Biochemist: What is the starting design, and how does it sit on its target?

Structural biologist: It is a 63-residue minibinder against a MerR-type helix-turn-helix domain protein from Cyanophyceae. Every structure and outcome here comes from a predictive model, with no measurement of binding behind it.

Target: MTTTTAASSLTTAPTYSYKELIRTLSKRLRRRITKSTLSRWMALALIPPNPTGKPRKYSERDVLKIWFIARAIERNRNATLAQERLIDFLENYPCL

Starting binder: MSEKSVRYLYEMFKEELGGGEDLEVVDEFYEAYDRLADDPDDEEAKREFKDAFDEVKDRIWAQ

Here is the predicted structure of the unmutated complex.
Amino acid sequence: MTTTTAASSLTTAPTYSYKELIRTLSKRLRRRITKSTLSRWMALALIPPNPTGKPRKYSERDVLKIWFIARAIERNRNATLAQERLIDFLENYPCL
Amino acid sequence: MSEKSVRYLYEMFKEELGGGEDLEVVDEFYEAYDRLADDPDDEEAKREFKDAFDEVKDRIWAQ
Repeated sequence: MTTTTAASSLTTAPTYSYKELIRTLSKRLRRRITKSTLSRWMALALIPPNPTGKPRKYSERDVLKIWFIARAIERNRNATLAQERLIDFLENYPCL
Repeated sequence: MSEKSVRYLYEMFKEELGGGEDLEVVDEFYEAYDRLADDPDDEEAKREFKDAFDEVKDRIWAQ
């Protein structure tokens, strides 16, 4: 039947530049995203800040984590809750 | 404990994808979680859960 094992194994591969990250998230969330807003979301999503002097790429997993934080804040207006839910999910299902 | 987080994610997935065939994929994700929760050591259940999650993710990002 269909062999998609290689495709699913790429979910953690770094494929998004910073510009692509903003574009993808803006599309998914249907809104403009400032650098300061994205920085705050990344901190809540436990994504470390860009190292000085190095280009940073982000994985689809990183995009999902940021998307989750943004949507959860939109849904509940509560950044602390959003982070708690994300952390609980990641701790209980590390295989994702 | 972990059910609350999975239910929260399930509801967000449903909101993101809307209805139709995409909703069936989101329901399959929750059912795979439910089977894994019933037998956490079942290797097939683990694989099915990961595959169901990846399918929902791919649908969200295919737009």

The binder's first helix lays Val6, Tyr8, Leu9, Met12 and Phe13 across a hydrophobic patch formed by target Trp67, Phe68, Phe89 and Tyr93. Beside it, binder Glu15 and Glu16 pair with target arginines. The second helix touches target Tyr93, while the third reaches target Leu64 and Leu96.

Biochemist: What happens to a mutant with p.Ser2Phe and p.Ile60Asp?

Structural biologist: The pair is predicted to impair binding severely. In the parent, Ser2 hydrogen-bonds to target Tyr93 in a loop, and Ile60 in the third helix makes a backbone hydrogen bond to target Arg28. The mutant cannot be placed reliably, so either the added bulk or the added charge could be responsible.

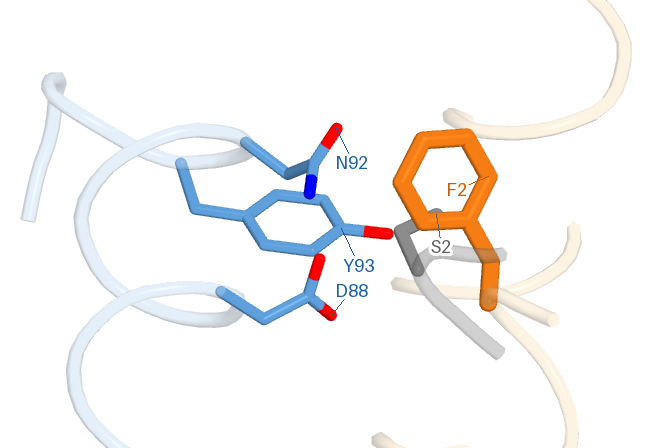
The p.Ser2Phe site, overlaid on the parent's pose near target Asp88, Asn92 and Tyr93, with the old side chain gray, the new one orange and target residues blue. These views use one predicted model apiece and draw its polar contacts as dashes; only those that persist from model to model count as bonds in the text.

Biochemist: And p.Trp61Tyr, in the third helix?

Structural biologist: That is computed to be strongly unfavorable. Trp61 rests on target Glu60, Val63 and Leu64, whereas the tyrosine mutant has no dependable pose. The smaller ring may suit this parent poorly, but the contacts do not establish why.

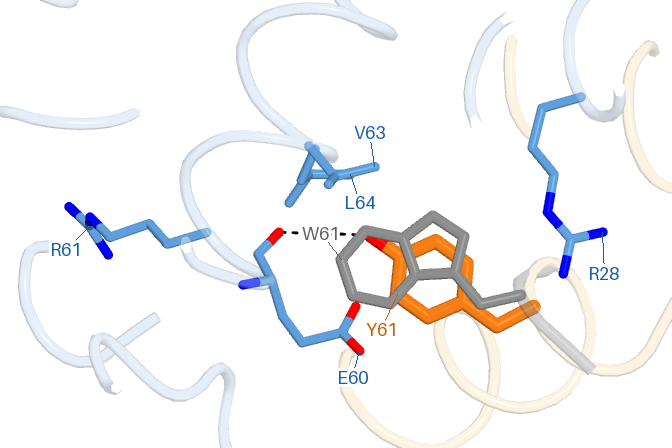
The p.Trp61Tyr site with target Arg28, Glu60, Val63 and Leu64.

Biochemist: How about p.Tyr8Phe with p.Glu15Asn?

Structural biologist: Predicted binding is essentially unchanged, and the parent stays. Phe8 keeps the tyrosine's packing, including target Phe68 and Arg85, without its hydrogen bond to target Asn76. Asn15 gives up salt bridges to target Arg71 and Arg75. Neither the hydroxyl nor that charge seems essential here.

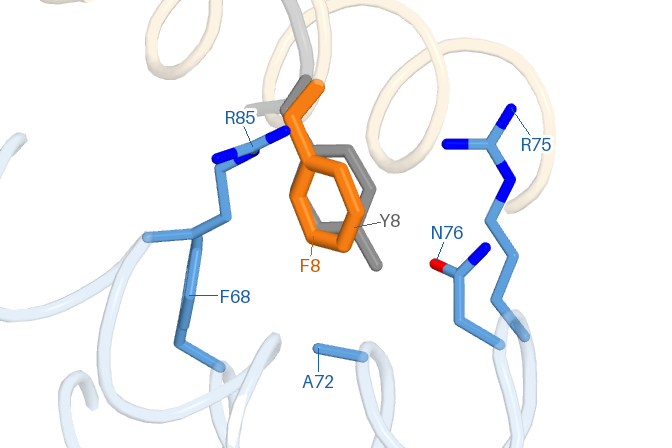
The p.Tyr8Phe site with target Phe68, Ala72, Asn76 and Arg85.

Biochemist: What does p.Met1Pro do at the N-terminus?

Structural biologist: It is predicted to improve binding greatly, and this mutant becomes the parent. Met1 only grazes target Asp88, but Pro1 lies against target Phe89. The pose also shifts: binder Ser5 gains contact with target Arg85, and binder Tyr8 trades target Ala72 and Asn76 for Leu81. The benefit may come from that reseating as much as from the proline's own contact.

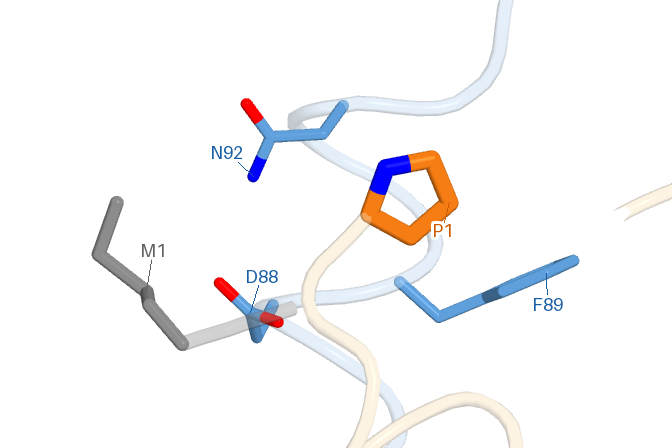
The p.Met1Pro site near target Asp88, Phe89 and Asn92, with the old binder overlaid on the new pose.

Biochemist: From there, what of p.Met12Phe plus p.Lys57Ile?

Structural biologist: Together they are computed to be favorable, and both are carried forward. Phe12 retains methionine's contacts with target Phe68, Arg71 and Ala72, and exchanges target Arg77 for Trp67. In the third helix, Lys57 hardly reaches target Ser9, while Ile57 packs against it and target Leu64. Both plausibly bury more nonpolar surface, though their shares cannot be separated.

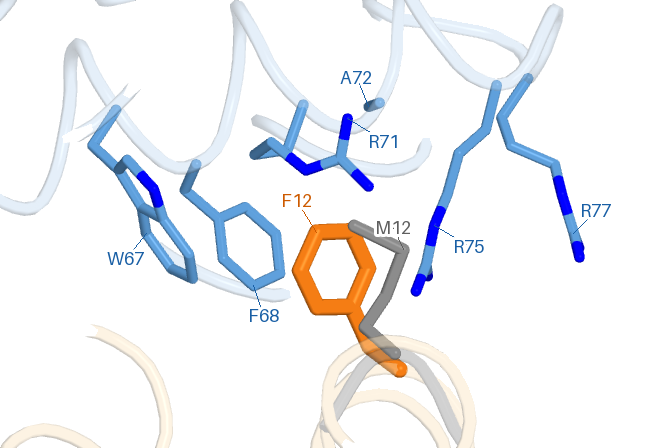
The p.Met12Phe site with target Trp67, Phe68, Arg71 and Ala72.

Biochemist: What about p.Pro1Ser and p.Ile60Val?

Structural biologist: This mutant is predicted to improve binding and takes over as parent. Ser1 loses the proline's hold on target Phe89 and Asn92, and Val60 touches target Trp67 just as Ile60 does. Those contacts do not explain the gain, although binder Val6 picks up target Tyr93 and binder Phe13 picks up target Trp67. Proline itself is apparently dispensable in this context.

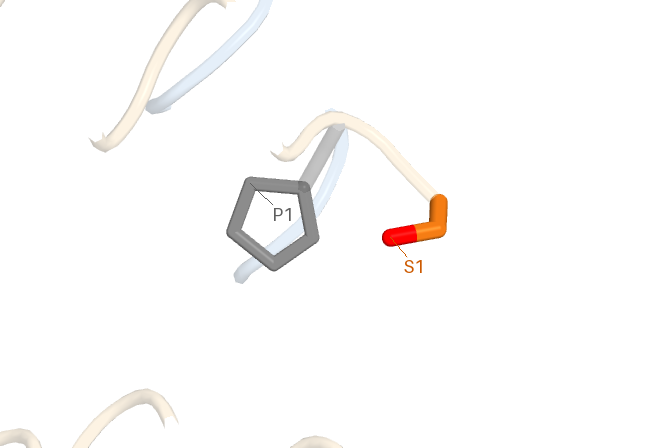
The p.Pro1Ser site, with the old binder overlaid on the new pose and no target residue near enough to draw.

Biochemist: How does p.Leu9Met fare in the first helix?

Structural biologist: It is computed to be neutral, so leucine stays. Both side chains meet target Phe68, Leu86 and Phe89. A flexible hydrophobic residue of similar size seems to fill the space equally well.

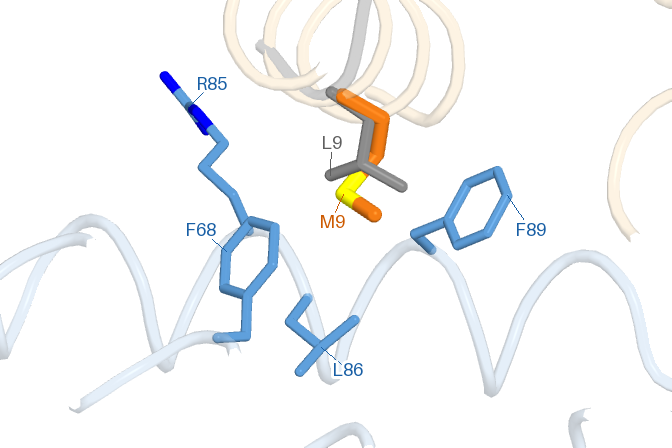
The p.Leu9Met site with target Phe68, Leu86 and Phe89.

Biochemist: And p.Gln63Met, at the C-terminus?

Structural biologist: No real change in binding is predicted, and it is not adopted. Either residue makes a backbone hydrogen bond to target Arg30, which probably leaves the side chain little to contribute.

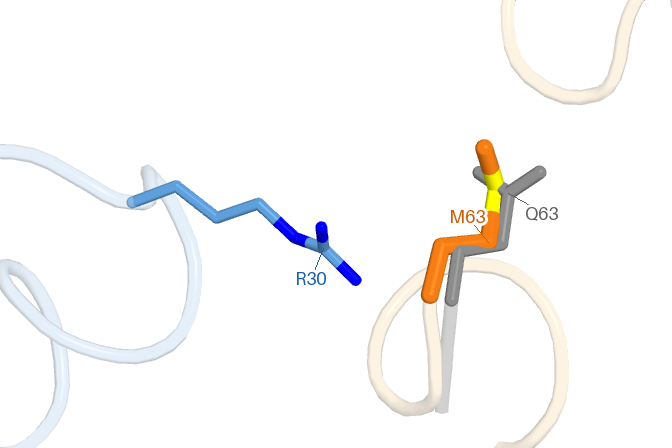
The p.Gln63Met site with target Arg30.

Biochemist: What is the effect of p.Glu15Asp?

Structural biologist: Predicted binding holds level, and the parent keeps glutamate. The shorter aspartate loses packing against target Arg75 but preserves the salt bridges to it and to target Arg77. Long, flexible arginines can presumably adjust to either acid.

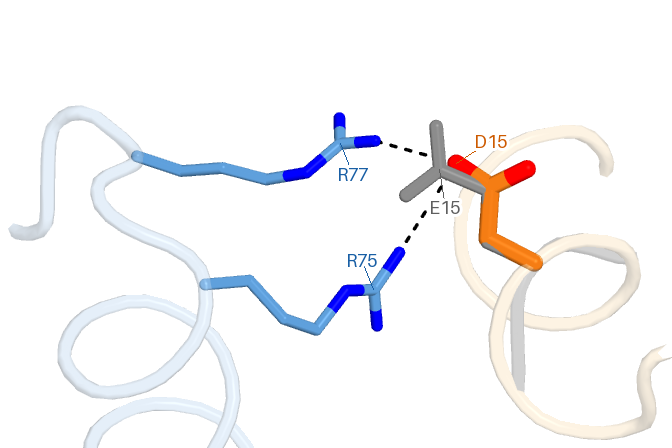
The p.Glu15Asp site with target Arg75 and Arg77.

Biochemist: What about p.Val6Thr?

Structural biologist: A large impairment of binding is predicted. Val6 sits against target Phe89 and Tyr93, but Thr6 makes no lasting contact, and neighboring binder Ser5 loses its packing on target Arg85 and Phe89. Threonine has nearly valine's shape, so the likely problem is a hydroxyl replacing a methyl against aromatic rings.

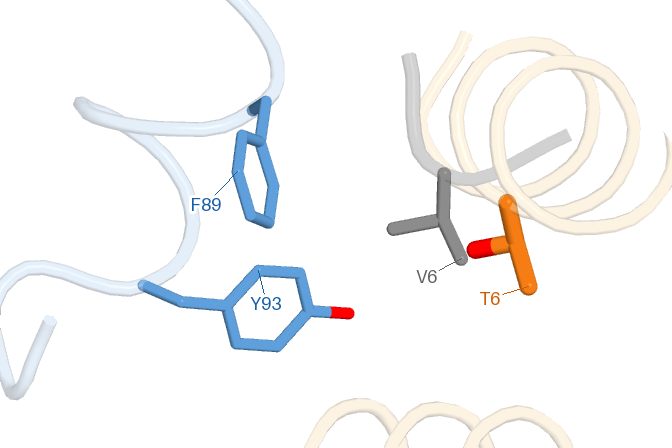
The p.Val6Thr site with target Phe89 and Tyr93.

Biochemist: How do p.Tyr8His and p.Lys46Arg behave together?

Structural biologist: They are computed to be highly unfavorable. Tyr8 spans target Phe68, Leu81, Ala82 and Arg85, and His8 retains only Arg85. In the third helix, Arg46 merely brushes target Cys95, against which the lysine packs. Since phenylalanine is tolerated at binder position 8, histidine's smaller, more polar ring is a reasonable suspect, but the arginine may contribute.

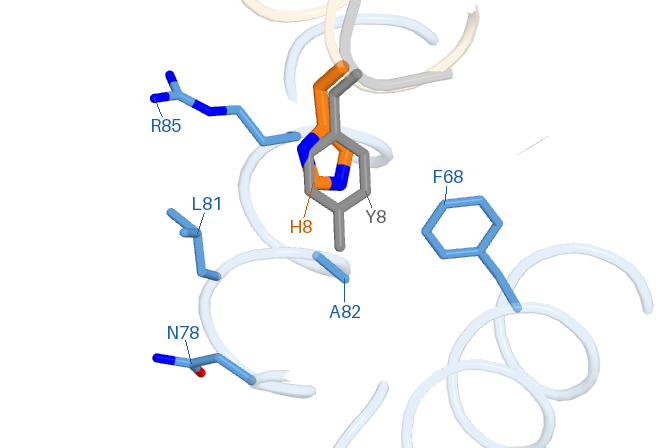
The p.Tyr8His site with target Phe68, Leu81, Ala82 and Arg85.

Biochemist: And p.Ser5Ile with p.Phe12Lys?

Structural biologist: These are predicted to impair binding sharply, leaving no trustworthy pose. Isoleucine cannot make the side-chain hydrogen bond that serine can offer target Asp88. Lysine puts a positive charge where Phe12 meets target Trp67, Phe68 and the like-charged Arg71. Either could account for the loss.

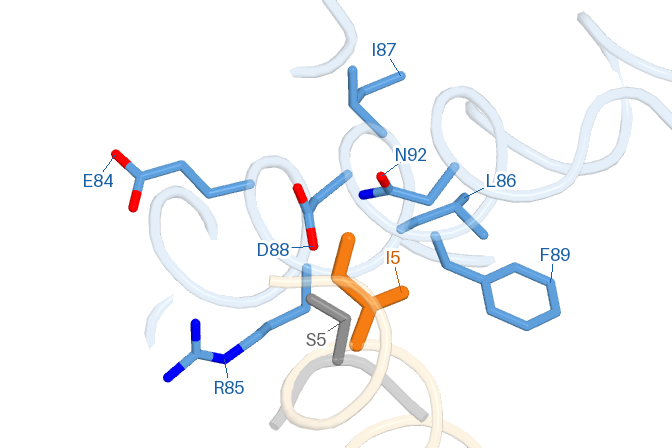
The p.Ser5Ile site, overlaid on the parent's pose near target Arg85, Asp88 and Phe89.

Biochemist: What does p.Asp54Tyr do in the third helix?

Structural biologist: It is computed to make little difference and is not retained. Asp54 skims target Ser9 and Leu10. Tyr54 packs along target Ser8 to Leu10 and hydrogen-bonds to the backbone of target Leu10 and Leu96, while binder Phe53 loses target Leu64. That loss may offset the gains, so extra contacts need not mean a better design.

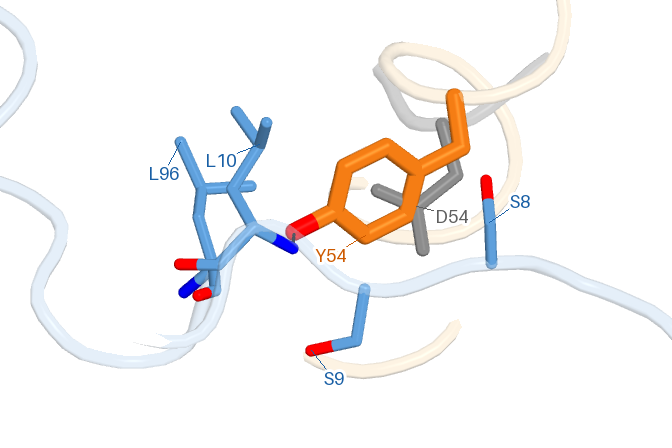
The p.Asp54Tyr site with target Ser8, Ser9, Leu10 and Leu96.

Biochemist: What about p.Leu9Ala?

Structural biologist: That substitution is predicted to impair binding. Of leucine's target partners, Phe68, Leu86 and Phe89, alanine reaches only Phe89. Binder Tyr8 and Phe12 pick up target Leu86, evidently without compensating. Taken with the methionine result, this suggests the position needs hydrophobic bulk.

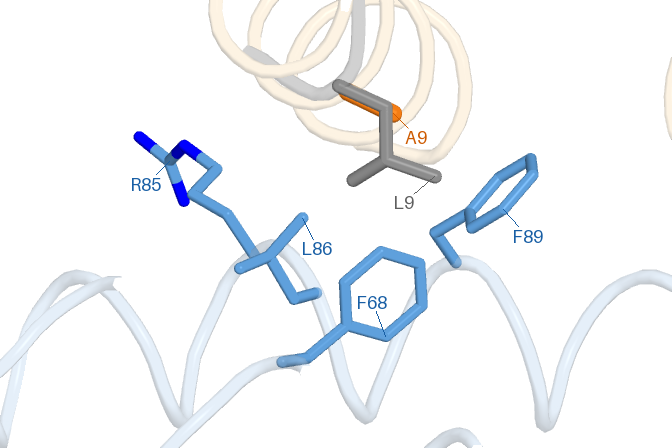
The p.Leu9Ala site with target Phe68, Leu86 and Phe89.

Biochemist: And if p.Leu9Ala is combined with p.Phe29Asp?

Structural biologist: The combination is computed to be very unfavorable, and no reliable pose emerges. In the parent, Phe29 in the second helix joins Leu9 against target Phe89. The drop exceeds that for alanine alone, which implicates the aspartate, perhaps because a charge suits neither this nonpolar patch nor the binder's own packing.

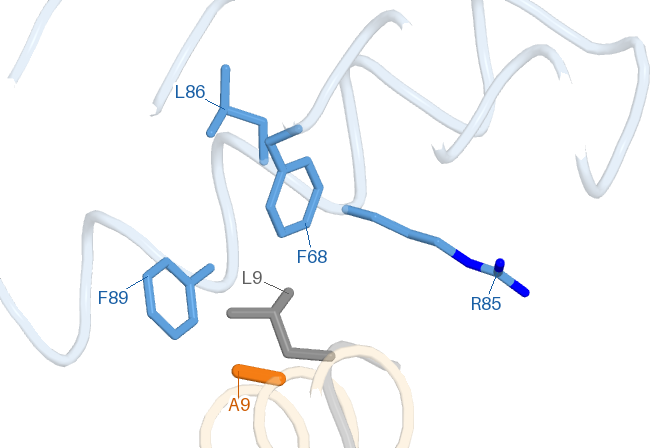
The p.Leu9Ala site in the double mutant, with target Phe68, Leu86 and Phe89.

Biochemist: How about p.Phe29Ile with p.Asp54Asn?

Structural biologist: Predicted binding is heavily impaired. Ile29 lacks phenylalanine's steady contact with target Phe89, and binder Ser5 loses that ring too. Asn54 packs against target Leu10, which aspartate only skims. Because binder position 54 tolerates tyrosine, I suspect isoleucine's shorter reach, though this mutant does not isolate it.

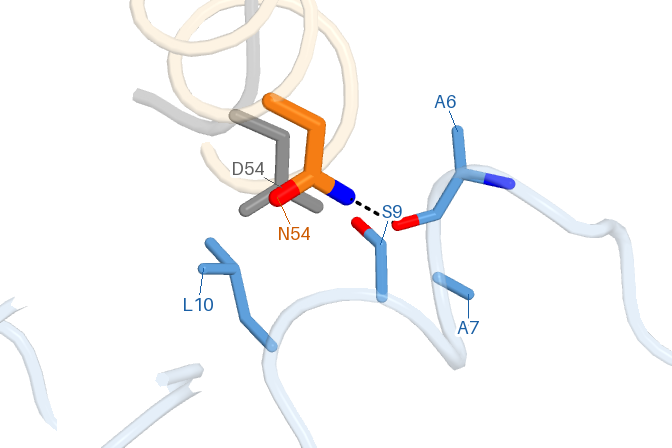
The p.Asp54Asn site with target Ala6, Ala7, Ser9 and Leu10.

Biochemist: What happens with p.Phe12Ala and p.Ile57Leu?

Structural biologist: That mutant is computed to be markedly unfavorable. Ala12 keeps target Trp67 but loses target Phe68, Arg71 and Ala72, and binder Tyr8 moves off target Leu81 and Ala82. Leu57 retains target Leu10 and adds target Ser9 and Leu64. The missing ring is therefore the likelier cause, although both substitutions may matter.

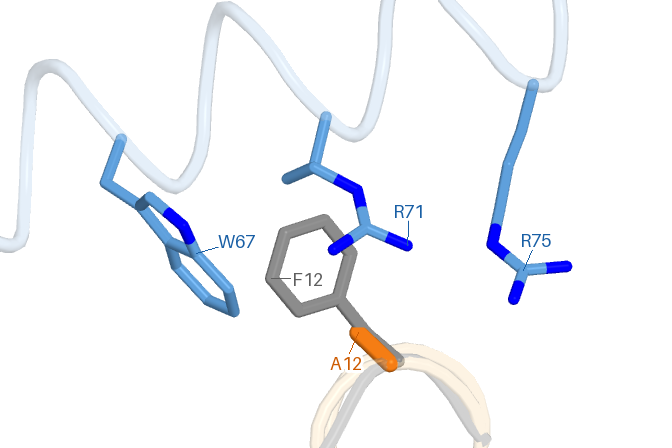
The p.Phe12Ala site near target Trp67, Arg71 and Arg75, with the old binder overlaid on the new pose.

Biochemist: And p.Trp61Lys?

Structural biologist: It is predicted to leave binding about the same, so tryptophan stays. Lysine gives up target Leu10, Val63, Leu64 and Trp67, remains beside the like-charged target Arg28, and forms a salt bridge with target Glu60. That bridge may compensate. Tyrosine's poor showing here comes from a different parent, so it does not establish a general need for tryptophan.

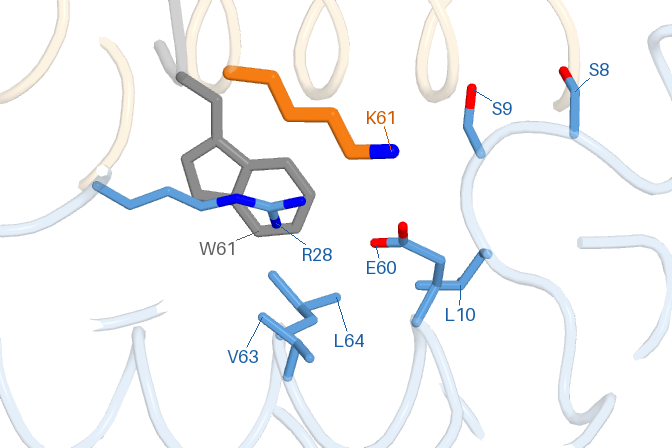
The p.Trp61Lys site with target Leu10, Arg28, Glu60, Val63 and Leu64.

Biochemist: What of p.Glu15Ile with p.Glu16Ala?

Structural biologist: The pair is predicted to impair binding drastically, and its pose is uncertain. In the parent, Glu15 pairs with target Arg75 and Arg77, while Glu16 pairs with target Arg71 and Arg75 and packs against target Trp67. An earlier parent tolerates uncharged Asn15, so losing Glu16, or both acids at once, may be what matters.

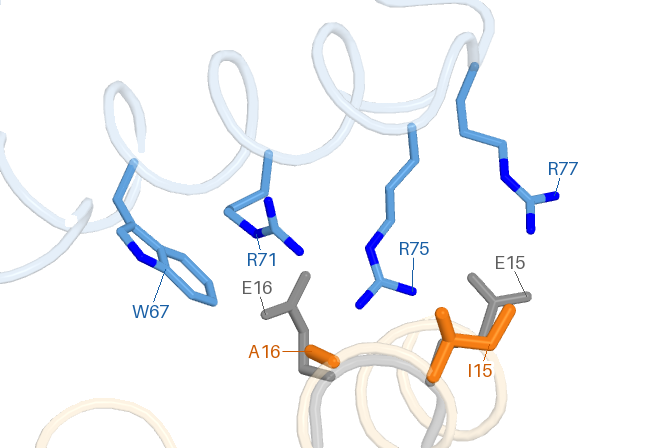
The p.Glu16Ala and p.Glu15Ile sites, overlaid on the parent's pose near target Trp67, Arg71, Arg75 and Arg77.

Biochemist: Which design comes out best overall?

Structural biologist: The one carrying p.Met1Ser, reached by way of proline, together with p.Met12Phe, p.Lys57Ile and p.Ile60Val. It is predicted to bind far better than the start, with a confidently modelled interface.

Final binder: SSEKSVRYLYEFFKEELGGGEDLEVVDEFYEAYDRLADDPDDEEAKREFKDAFDEVIDRVWAQ

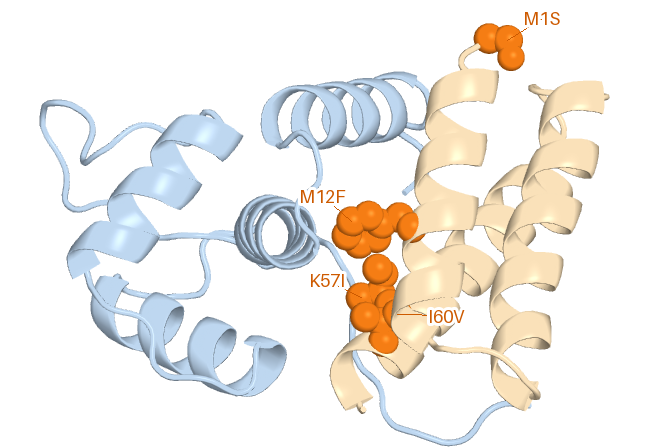
The whole final complex, with the target pale blue, the binder pale orange and side chains that differ from the start as orange spheres.

Biochemist: So what does this target want from a binder?

Structural biologist: The predictions favor a nonpolar face on the first helix, covering target Trp67, Phe68, Leu86, Phe89 and Tyr93. On the binder, that means valine at 6 and leucine or methionine at 9. Mutants with paired substitutions also point to tyrosine or phenylalanine at 8 and phenylalanine at 12, backed by Phe29 from the second helix.

Around that core, they favor keeping acidic side chains toward target Arg71, Arg75 and Arg77, probably binder Glu16 above all, while binder Ser5 supplies a hydrogen bond to target Asp88. Binder Phe49, Phe53, Ile57 and Val60 extend the nonpolar surface, though their individual contributions are unresolved. Binder positions 15, 54 and 63 allow some variety, and 61 accepts tryptophan or lysine in the final design.

What the predictions disfavor is shrinking the core side chains or placing polar or charged groups among them, even a single hydroxyl at binder position 6, and removing both acids that face the target's arginines.